Student: The target is a putative response regulator receiver domain protein from Actinomycetes, possibly just one domain of it. Target sequence: MVEEVAVVTSTRALDVLIVDDDDADALMIEEALETAAVPPHVHRVADGAQALEYLRREGVYAGVQRPDLILLDLNMPRMGGREVLAEIREDAELTAIPVVVLTTSNAVPDIVGSYSGHASAYITKPMELDAFEAVVQQINRFYGSVASLPSTA
The binder is a 63-residue minibinder. Starting sequence: MSEKEEREEKIRKLQRYYYALTLAIAFYKIRRDRGELDPEEVEAMKEEIKRKYKELKDFIKSL

Predicted complex (target, then binder):
Amino acid sequence: MVEEVAVVTSTRALDVLIVDDDDADALMIEEALETAAVPPHVHRVADGAQALEYLRREGVYAGVQRPDLILLDLNMPRMGGREVLAEIREDAELTAIPVVVLTTSNAVPDIVGSYSGHASAYITKPMELDAFEAVVQQINRFYGSVASLPSTA
Amino acid sequence: MSEKEEREEKIRKLQRYYYALTLAIAFYKIRRDRGELDPEEVEAMKEEIKRKYKELKDFIKSL
């Protein structure tokens, strides 16, 4: 038997579904995910219709693993991210999957408020340096209520 | 290298730090909420999050 570490069963890589029509954005997200201590198994679909087929295991997706996390871009051109999010929320088999919404909108608080039924976060695609200070403060406030991490400075 | 290229590289690096941190937090919450973490794994994930947070903060200060 392997080293007999008591928690071997909890080391499985998470399955992450990226729903984003922009190849450059998807690549950046994939690169960030590779820095995780246990890198996830990443899958990508480029539009909302494919996302729903994937989540419902229809057609070519009949055998896929259910995602542990969905990264959803709201600004897709065909079936938009809002429609996908609504479909996820209305489906009893999907509604428990955490969704992290990716948006270029500075109205992140409004999006978070409309999605308060699930353990989710909203991630702004940062476009300007000044926006990062606000985002860091939001993360610190949000994370402090959940994880109680100490400030180092 | 031009000042424009340096600024764009800084923005890209900020974006990677930002996603790395926010996704690490999401992963911790998912595993914690499912009861999948023992105490040693909780500490390891918290240390990873602290390190990523410090890296982002330090980089912002350097700008």

Tutor: Everything here is computed, not measured: the structures are modelled, and each mutation's effect comes from comparing how well a structure predictor rates the interfaces.

Student: Take two positions on the binder's first helix. If I introduce Y28->V and I30->Y, does binding go down?

Tutor: Yes, it is predicted to drop, so the starting design stays the current lead. There, the binder's I30 rests against the target's L69 and P98, while Y28 has no steady contact. With both mutations, the model no longer places the binder reliably. Tyrosine is bulkier and more polar than isoleucine, which may suit that greasy spot poorly, but the pair doesn't show which mutation matters.

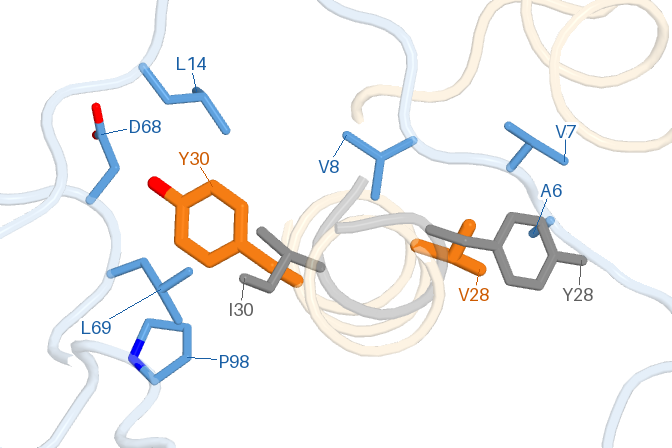
Close-up of Y28->V and I30->Y near the target's L14, L69 and P98, with old side chains in gray, new ones in orange and target residues in blue. The close-ups each come from a single predicted structure, whose polar contacts are dashed; the description keeps to bonds found in a majority of the models.

Student: On the second helix, does the binder bind the target better with E48->L and K50->E?

Tutor: No, about the same by prediction, and the mutations aren't carried forward. E48 hydrogen-bonds to the backbone of the target's A37, and K50 lies against P150. L48 keeps only a faint touch on A37, and E50 only a faint one on V146. Elsewhere, the binder's Y28 and K46 pick up contacts with L149, and Y53 reaches I139. Those gains may offset the losses.

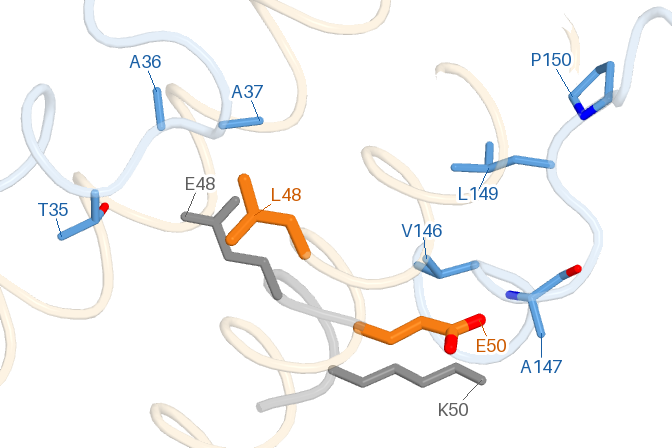
Close-up of E48->L and K50->E near the target's A37, V146 and P150.

Student: Back on the first helix, is binding to the target preserved in the Q15->L, Y28->K variant?

Tutor: No, it's expected to be reduced, and the current lead is unchanged. Q15 touches the target's M28 and P126 and hydrogen-bonds to the backbone of P126. Y28 still has no steady partner. In the variant, the binder's placement becomes unreliable. Leucine cannot make glutamine's side-chain hydrogen bond, a plausible part of the loss, though Y28->K came along with it.

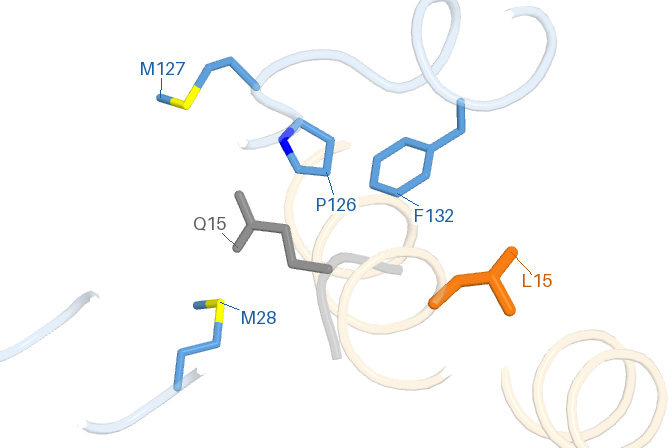
Close-up of Q15->L near the target's M28 and P126, with the variant laid onto the earlier design's pose.

Student: Would L14->Y and F27->Q, also on the first helix, help or hurt the interaction with the target?

Tutor: Hurt, according to the model, so neither is kept. The binder's F27 sits in a greasy pocket made by the target's L14, V16, L33, A36, P40 and L69, and the binder's L14 lies on F132. The variant has no dependable pose. Putting a polar glutamine among so many apolar residues is a likely cost, but L14->Y may contribute too.

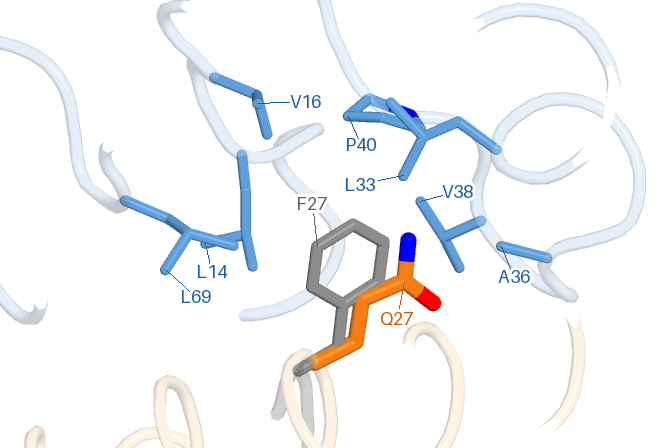
Close-up of F27->Q near the target's L14, V16, L33 and L69, with the variant laid onto the earlier design's pose.

Student: So if I introduce L23->F and R32->K, does binding go down?

Tutor: No, it's predicted to go up, and both mutations enter the current lead. L23 contacts the target's L33 and L71. F23 keeps both and adds I29 and A32. The larger apolar ring probably fills more of this greasy surface. R32 has no steady target contact before or after the change to lysine, but the two weren't tested apart.

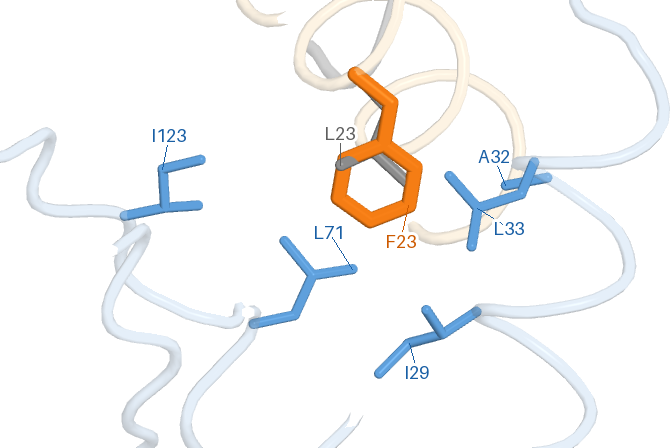
Close-up of L23->F near the target's I29, A32, L33 and L71.

Student: Near the end of the second helix, does the binder bind the target better with I60->Q?

Tutor: No, far worse by prediction, and the current lead keeps I60. This mutation was tried alone, so the loss belongs to it. I60 touches the target's V136; with Q60 the model finds no trustworthy placement. A polar side chain replacing an apolar one fits the direction of the change, but a single contact doesn't explain so large a drop.

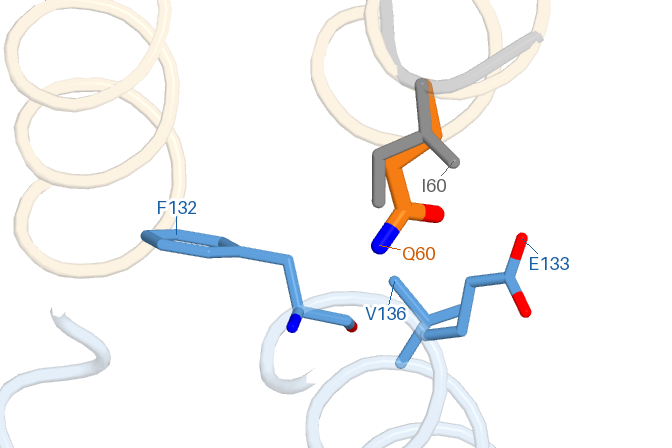
Close-up of I60->Q near the target's F132 and V136, with the variant laid onto the earlier design's pose.

Student: Is binding to the target preserved in the I11->L variant, at the start of the first helix?

Tutor: Preserved and improved, the model suggests, so L11 joins the current lead. It is again a lone mutation. I11 touches the target's M127 and L129; L11 touches P126, M127 and E128. Yet R7 loses a salt bridge with E128, and the binder's L14 and Y18 both lose F132. The contacts don't clearly account for the gain.

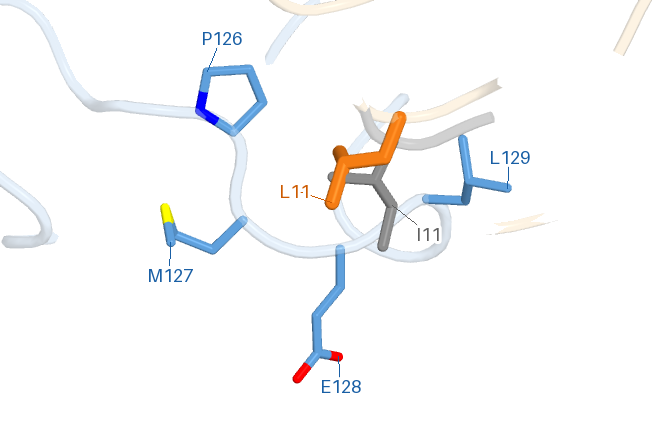
Close-up of I11->L near the target's P126, M127, E128 and L129.

Student: Would L21->A, F27->L and A44->T help or hurt the interaction with the target?

Tutor: Hurt, by prediction, and the trio is dropped. L21 loses its contact with the target's I139 when cut to alanine. In place of F27's six contacts, L27 keeps only the target's L14. A44, on the second helix, faces no target residue in either form. Lost apolar contact is the likely reason, but the share of each mutation is unknown.

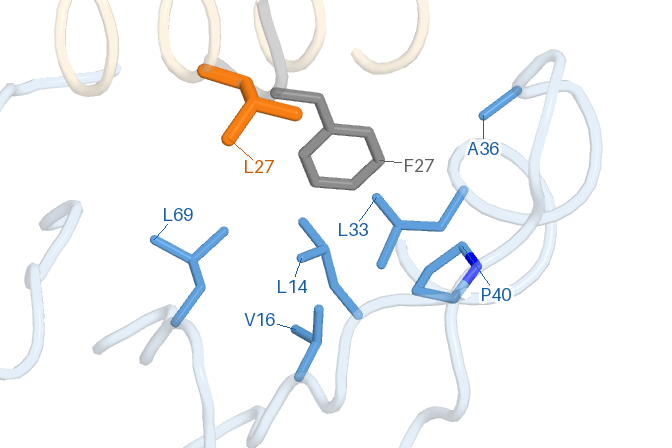
Close-up of F27->L near the target's L14, V16, L33 and L69.

Student: So if I introduce Y18->F on the first helix and E41->M on the second, does binding go down?

Tutor: No, it's expected to go up, and both are carried forward. Y18 lies among the target's I123, P126, V135 and I139, and F18 keeps all four while adding T124. E41 only grazes S10, whereas M41 rests on T11. Shedding a polar hydroxyl in mostly apolar surroundings may help at position 18, but the two gains can't be separated.

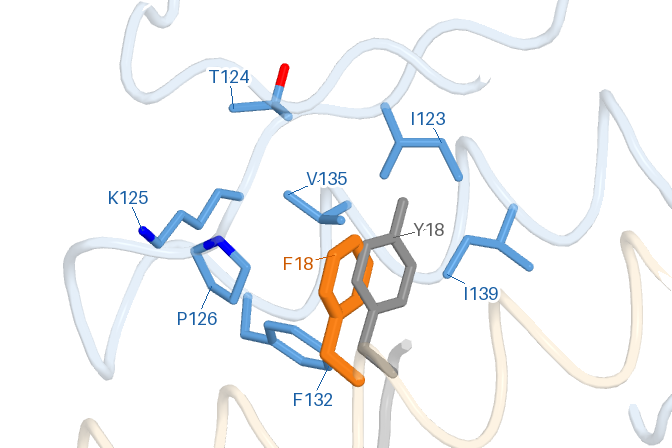
Close-up of Y18->F near the target's I123, P126, V135 and I139.

Student: Does the binder bind the target better with V42->D, M45->L and Y53->R, all on the second helix?

Tutor: Yes, better by prediction, and all three join the current lead. Position 42 has no steady target contact either way, and L45 gains only a light touch on A37. Y53 gives up a hydrogen bond to the target's N140 and its contact with T152, while R53 lies on Y143. On the first helix, T22 and A26 now reach F142. These changes don't show which mutation brings the benefit.

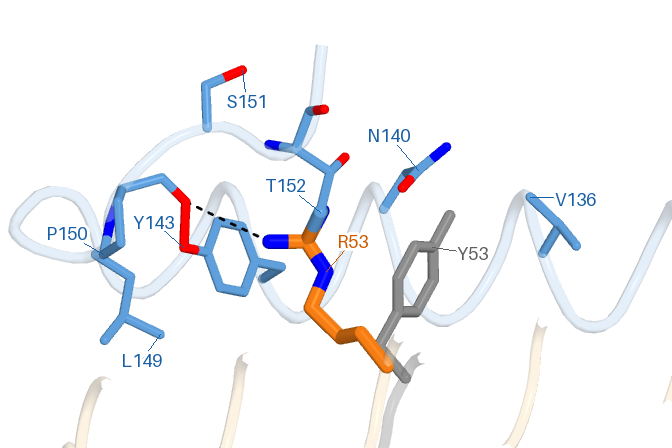
Close-up of Y53->R near the target's N140, Y143 and T152.

Student: Is binding to the target preserved in the Y28->F, L56->E variant?

Tutor: No, it's predicted to be greatly reduced, so the current lead stays as it is. There, Y28 contacts the target's V146, and L56 lightly meets V135 and I139. With both changed, the predicted placement falls apart. A negative charge facing two apolar residues is a plausible problem, though Y28->F can't be ruled out.

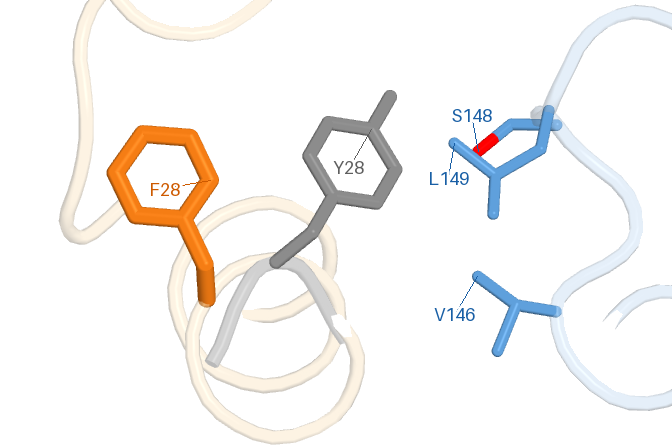
Close-up of Y28->F near the target's V146 and L149, with the variant laid onto the earlier design's pose.

Student: Would R16->F and K52->M help or hurt the interaction with the target?

Tutor: Hurt, in the model's estimate, and neither is adopted. F16 actually makes fuller contact, with the target's E31, A32 and T35, where R16 made only light ones. M52 still touches T35 but loses K52's hydrogen bonds to that residue's side chain and backbone. Those lost bonds may outweigh the added contact, although the mutations were made together.

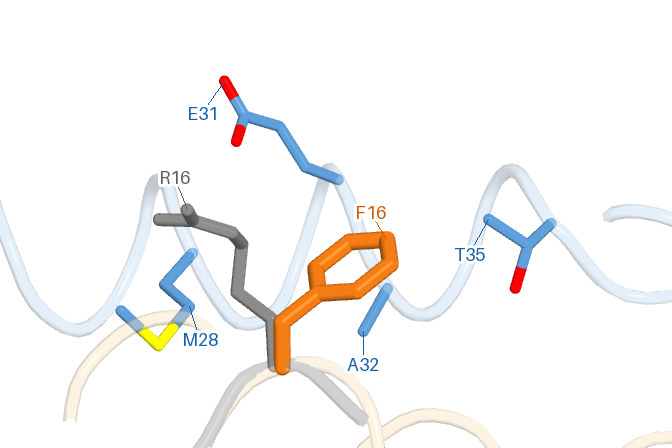
Close-up of R16->F near the target's M28, E31, A32 and T35.

Student: So if I introduce T22->M and F27->L, does binding go down?

Tutor: No, it's predicted to go up, and the current lead takes both. T22 contacts the target's I123 and F142, and M22 adds I139. L27 keeps the target's L14 and P40 but gives up V16, L33, A36 and L69. The binder's L11 and L14 also gain L129. Methionine's longer apolar chain may repay what position 27 loses, but only the pair was tested.

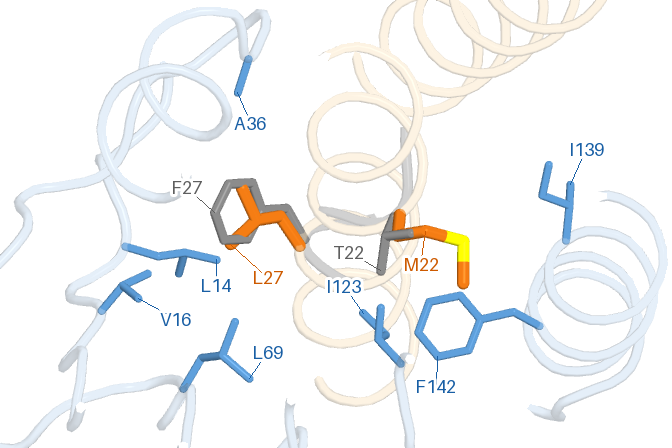
Close-up of T22->M and F27->L near the target's L14, I123, I139 and F142.

Student: Does the binder bind the target better with Q15->H and I30->K?

Tutor: No, far worse by prediction, and the current lead is unchanged. Q15 touches the target's M28, K125 and P126 and hydrogen-bonds to the backbone of P126. I30 lies on the target's L14, L69 and P98. The variant yields no reliable pose. A charged lysine among those apolar neighbors is a likely burden, but Q15->H may add to it.

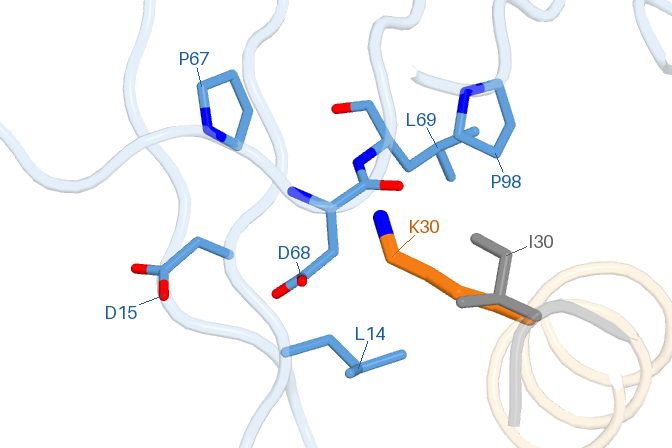
Close-up of I30->K near the target's L14, L69 and P98, with the variant laid onto the earlier design's pose.

Student: Is binding to the target preserved in the M41->D, F59->Y variant?

Tutor: Yes, essentially preserved by prediction, though with no gain to carry forward. M41 contacts the target's V7 and T11. D41 instead meets V8 and hydrogen-bonds to S10 and T11, while the binder's E36 loses a salt bridge with R12. Position 59 has no steady target contact either way. New polar bonds may balance the lost contacts.

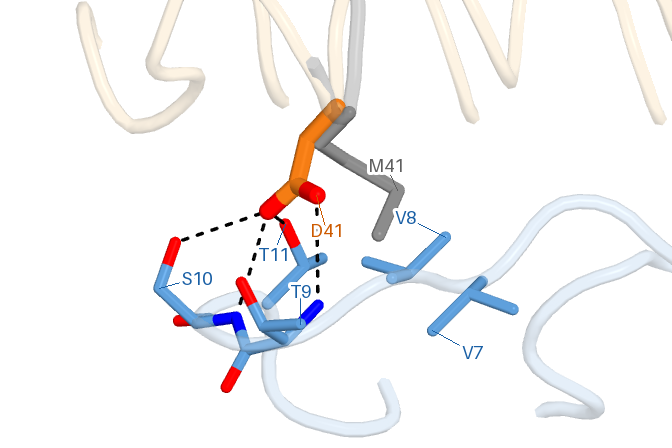
Close-up of M41->D near the target's V7, V8, S10 and T11.

Student: Would A20->K, F23->Y and E40->W help or hurt the interaction with the target?

Tutor: Hurt, and badly, by prediction, so none is kept. F23 contacts the target's I29, A32, L33, L71, L102 and I123; Y23 holds none of them steadily. E40 loses V7, A20 loses faint touches on A32 and T35, and the whole binder shifts. A polar hydroxyl or a lysine charge may disturb this greasy region, but three mutations at once leave the cause open.

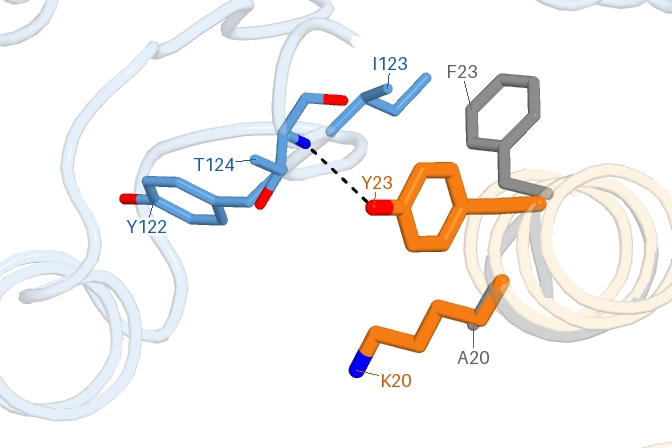
Close-up of A20->K and F23->Y near the target's Y122, I123 and T124, with the old binder laid onto the new pose.

Student: So if I introduce F18->M, L27->M and L63->F, does binding go down?

Tutor: No, it's predicted to hold steady, and the current lead stays as it was. M18 keeps the target's I123, P126 and V135 but loses Q138 and I139. M27 keeps L14 and P40 and adds L33, while F63 keeps L129 and adds F132. All three swaps are apolar for apolar, which may be why little changes overall.

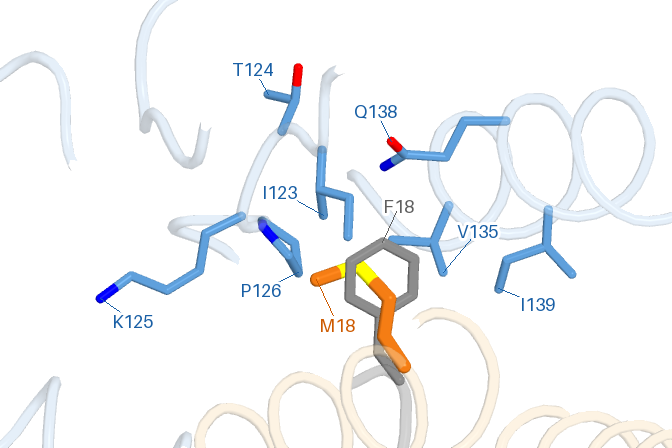
Close-up of F18->M near the target's I123, P126, V135, Q138 and I139.

Student: Which design is the overall best, then?

Tutor: The lead that came out of T22->M and F27->L, predicted to bind far better than the start. It carries I11->L, Y18->F, T22->M, L23->F, F27->L, R32->K, E41->M, V42->D, M45->L and Y53->R. Final sequence: MSEKEEREEKLRKLQRYFYALMFAIALYKIRKDRGELDPEMDEALKEEIKRKRKELKDFIKSL

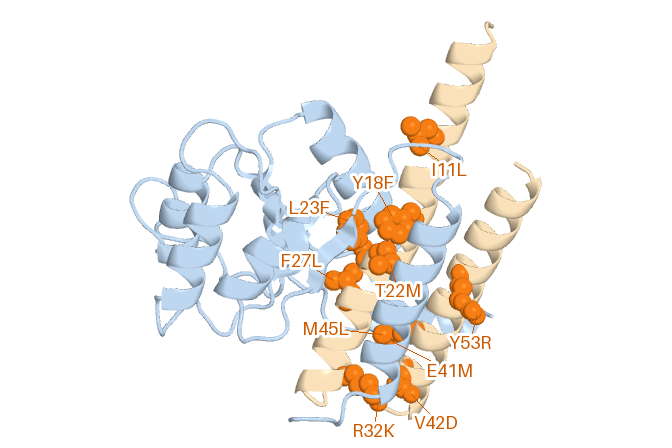
The whole final complex, with the target in pale blue, the binder in pale orange and the side chains that differ from the start as orange spheres.

Student: What does this target want from a binder?

Tutor: The predictions favor a first helix with a greasy face. F23 is central, against the target's I29, L33, L71 and I123; phenylalanine came in with a gain, and tyrosine with a large loss, each in company. Around it, position 18 favors an apolar side chain, M22 and L21 cover I139, and I30 covers L69 and P98. Position 27 also looks best apolar: leucine appears in both a better and a worse variant, so its neighbors matter. The clearest lessons come from lone mutations: leucine over isoleucine at 11, and isoleucine, never glutamine, at 60.

A few polar contacts seem worth keeping: Q15 to the backbone of P126, and K52 to T35. R34's salt bridge with D68 is present throughout but was never tested. Y28 is best left alone, since valine, lysine and phenylalanine each came with a loss, always beside another mutation. Positions 41 and 48 look more forgiving.

What to avoid, then, is polar or charged side chains against the apolar patches, such as lysine at 30 or glutamate at 56, though both were tested only in pairs.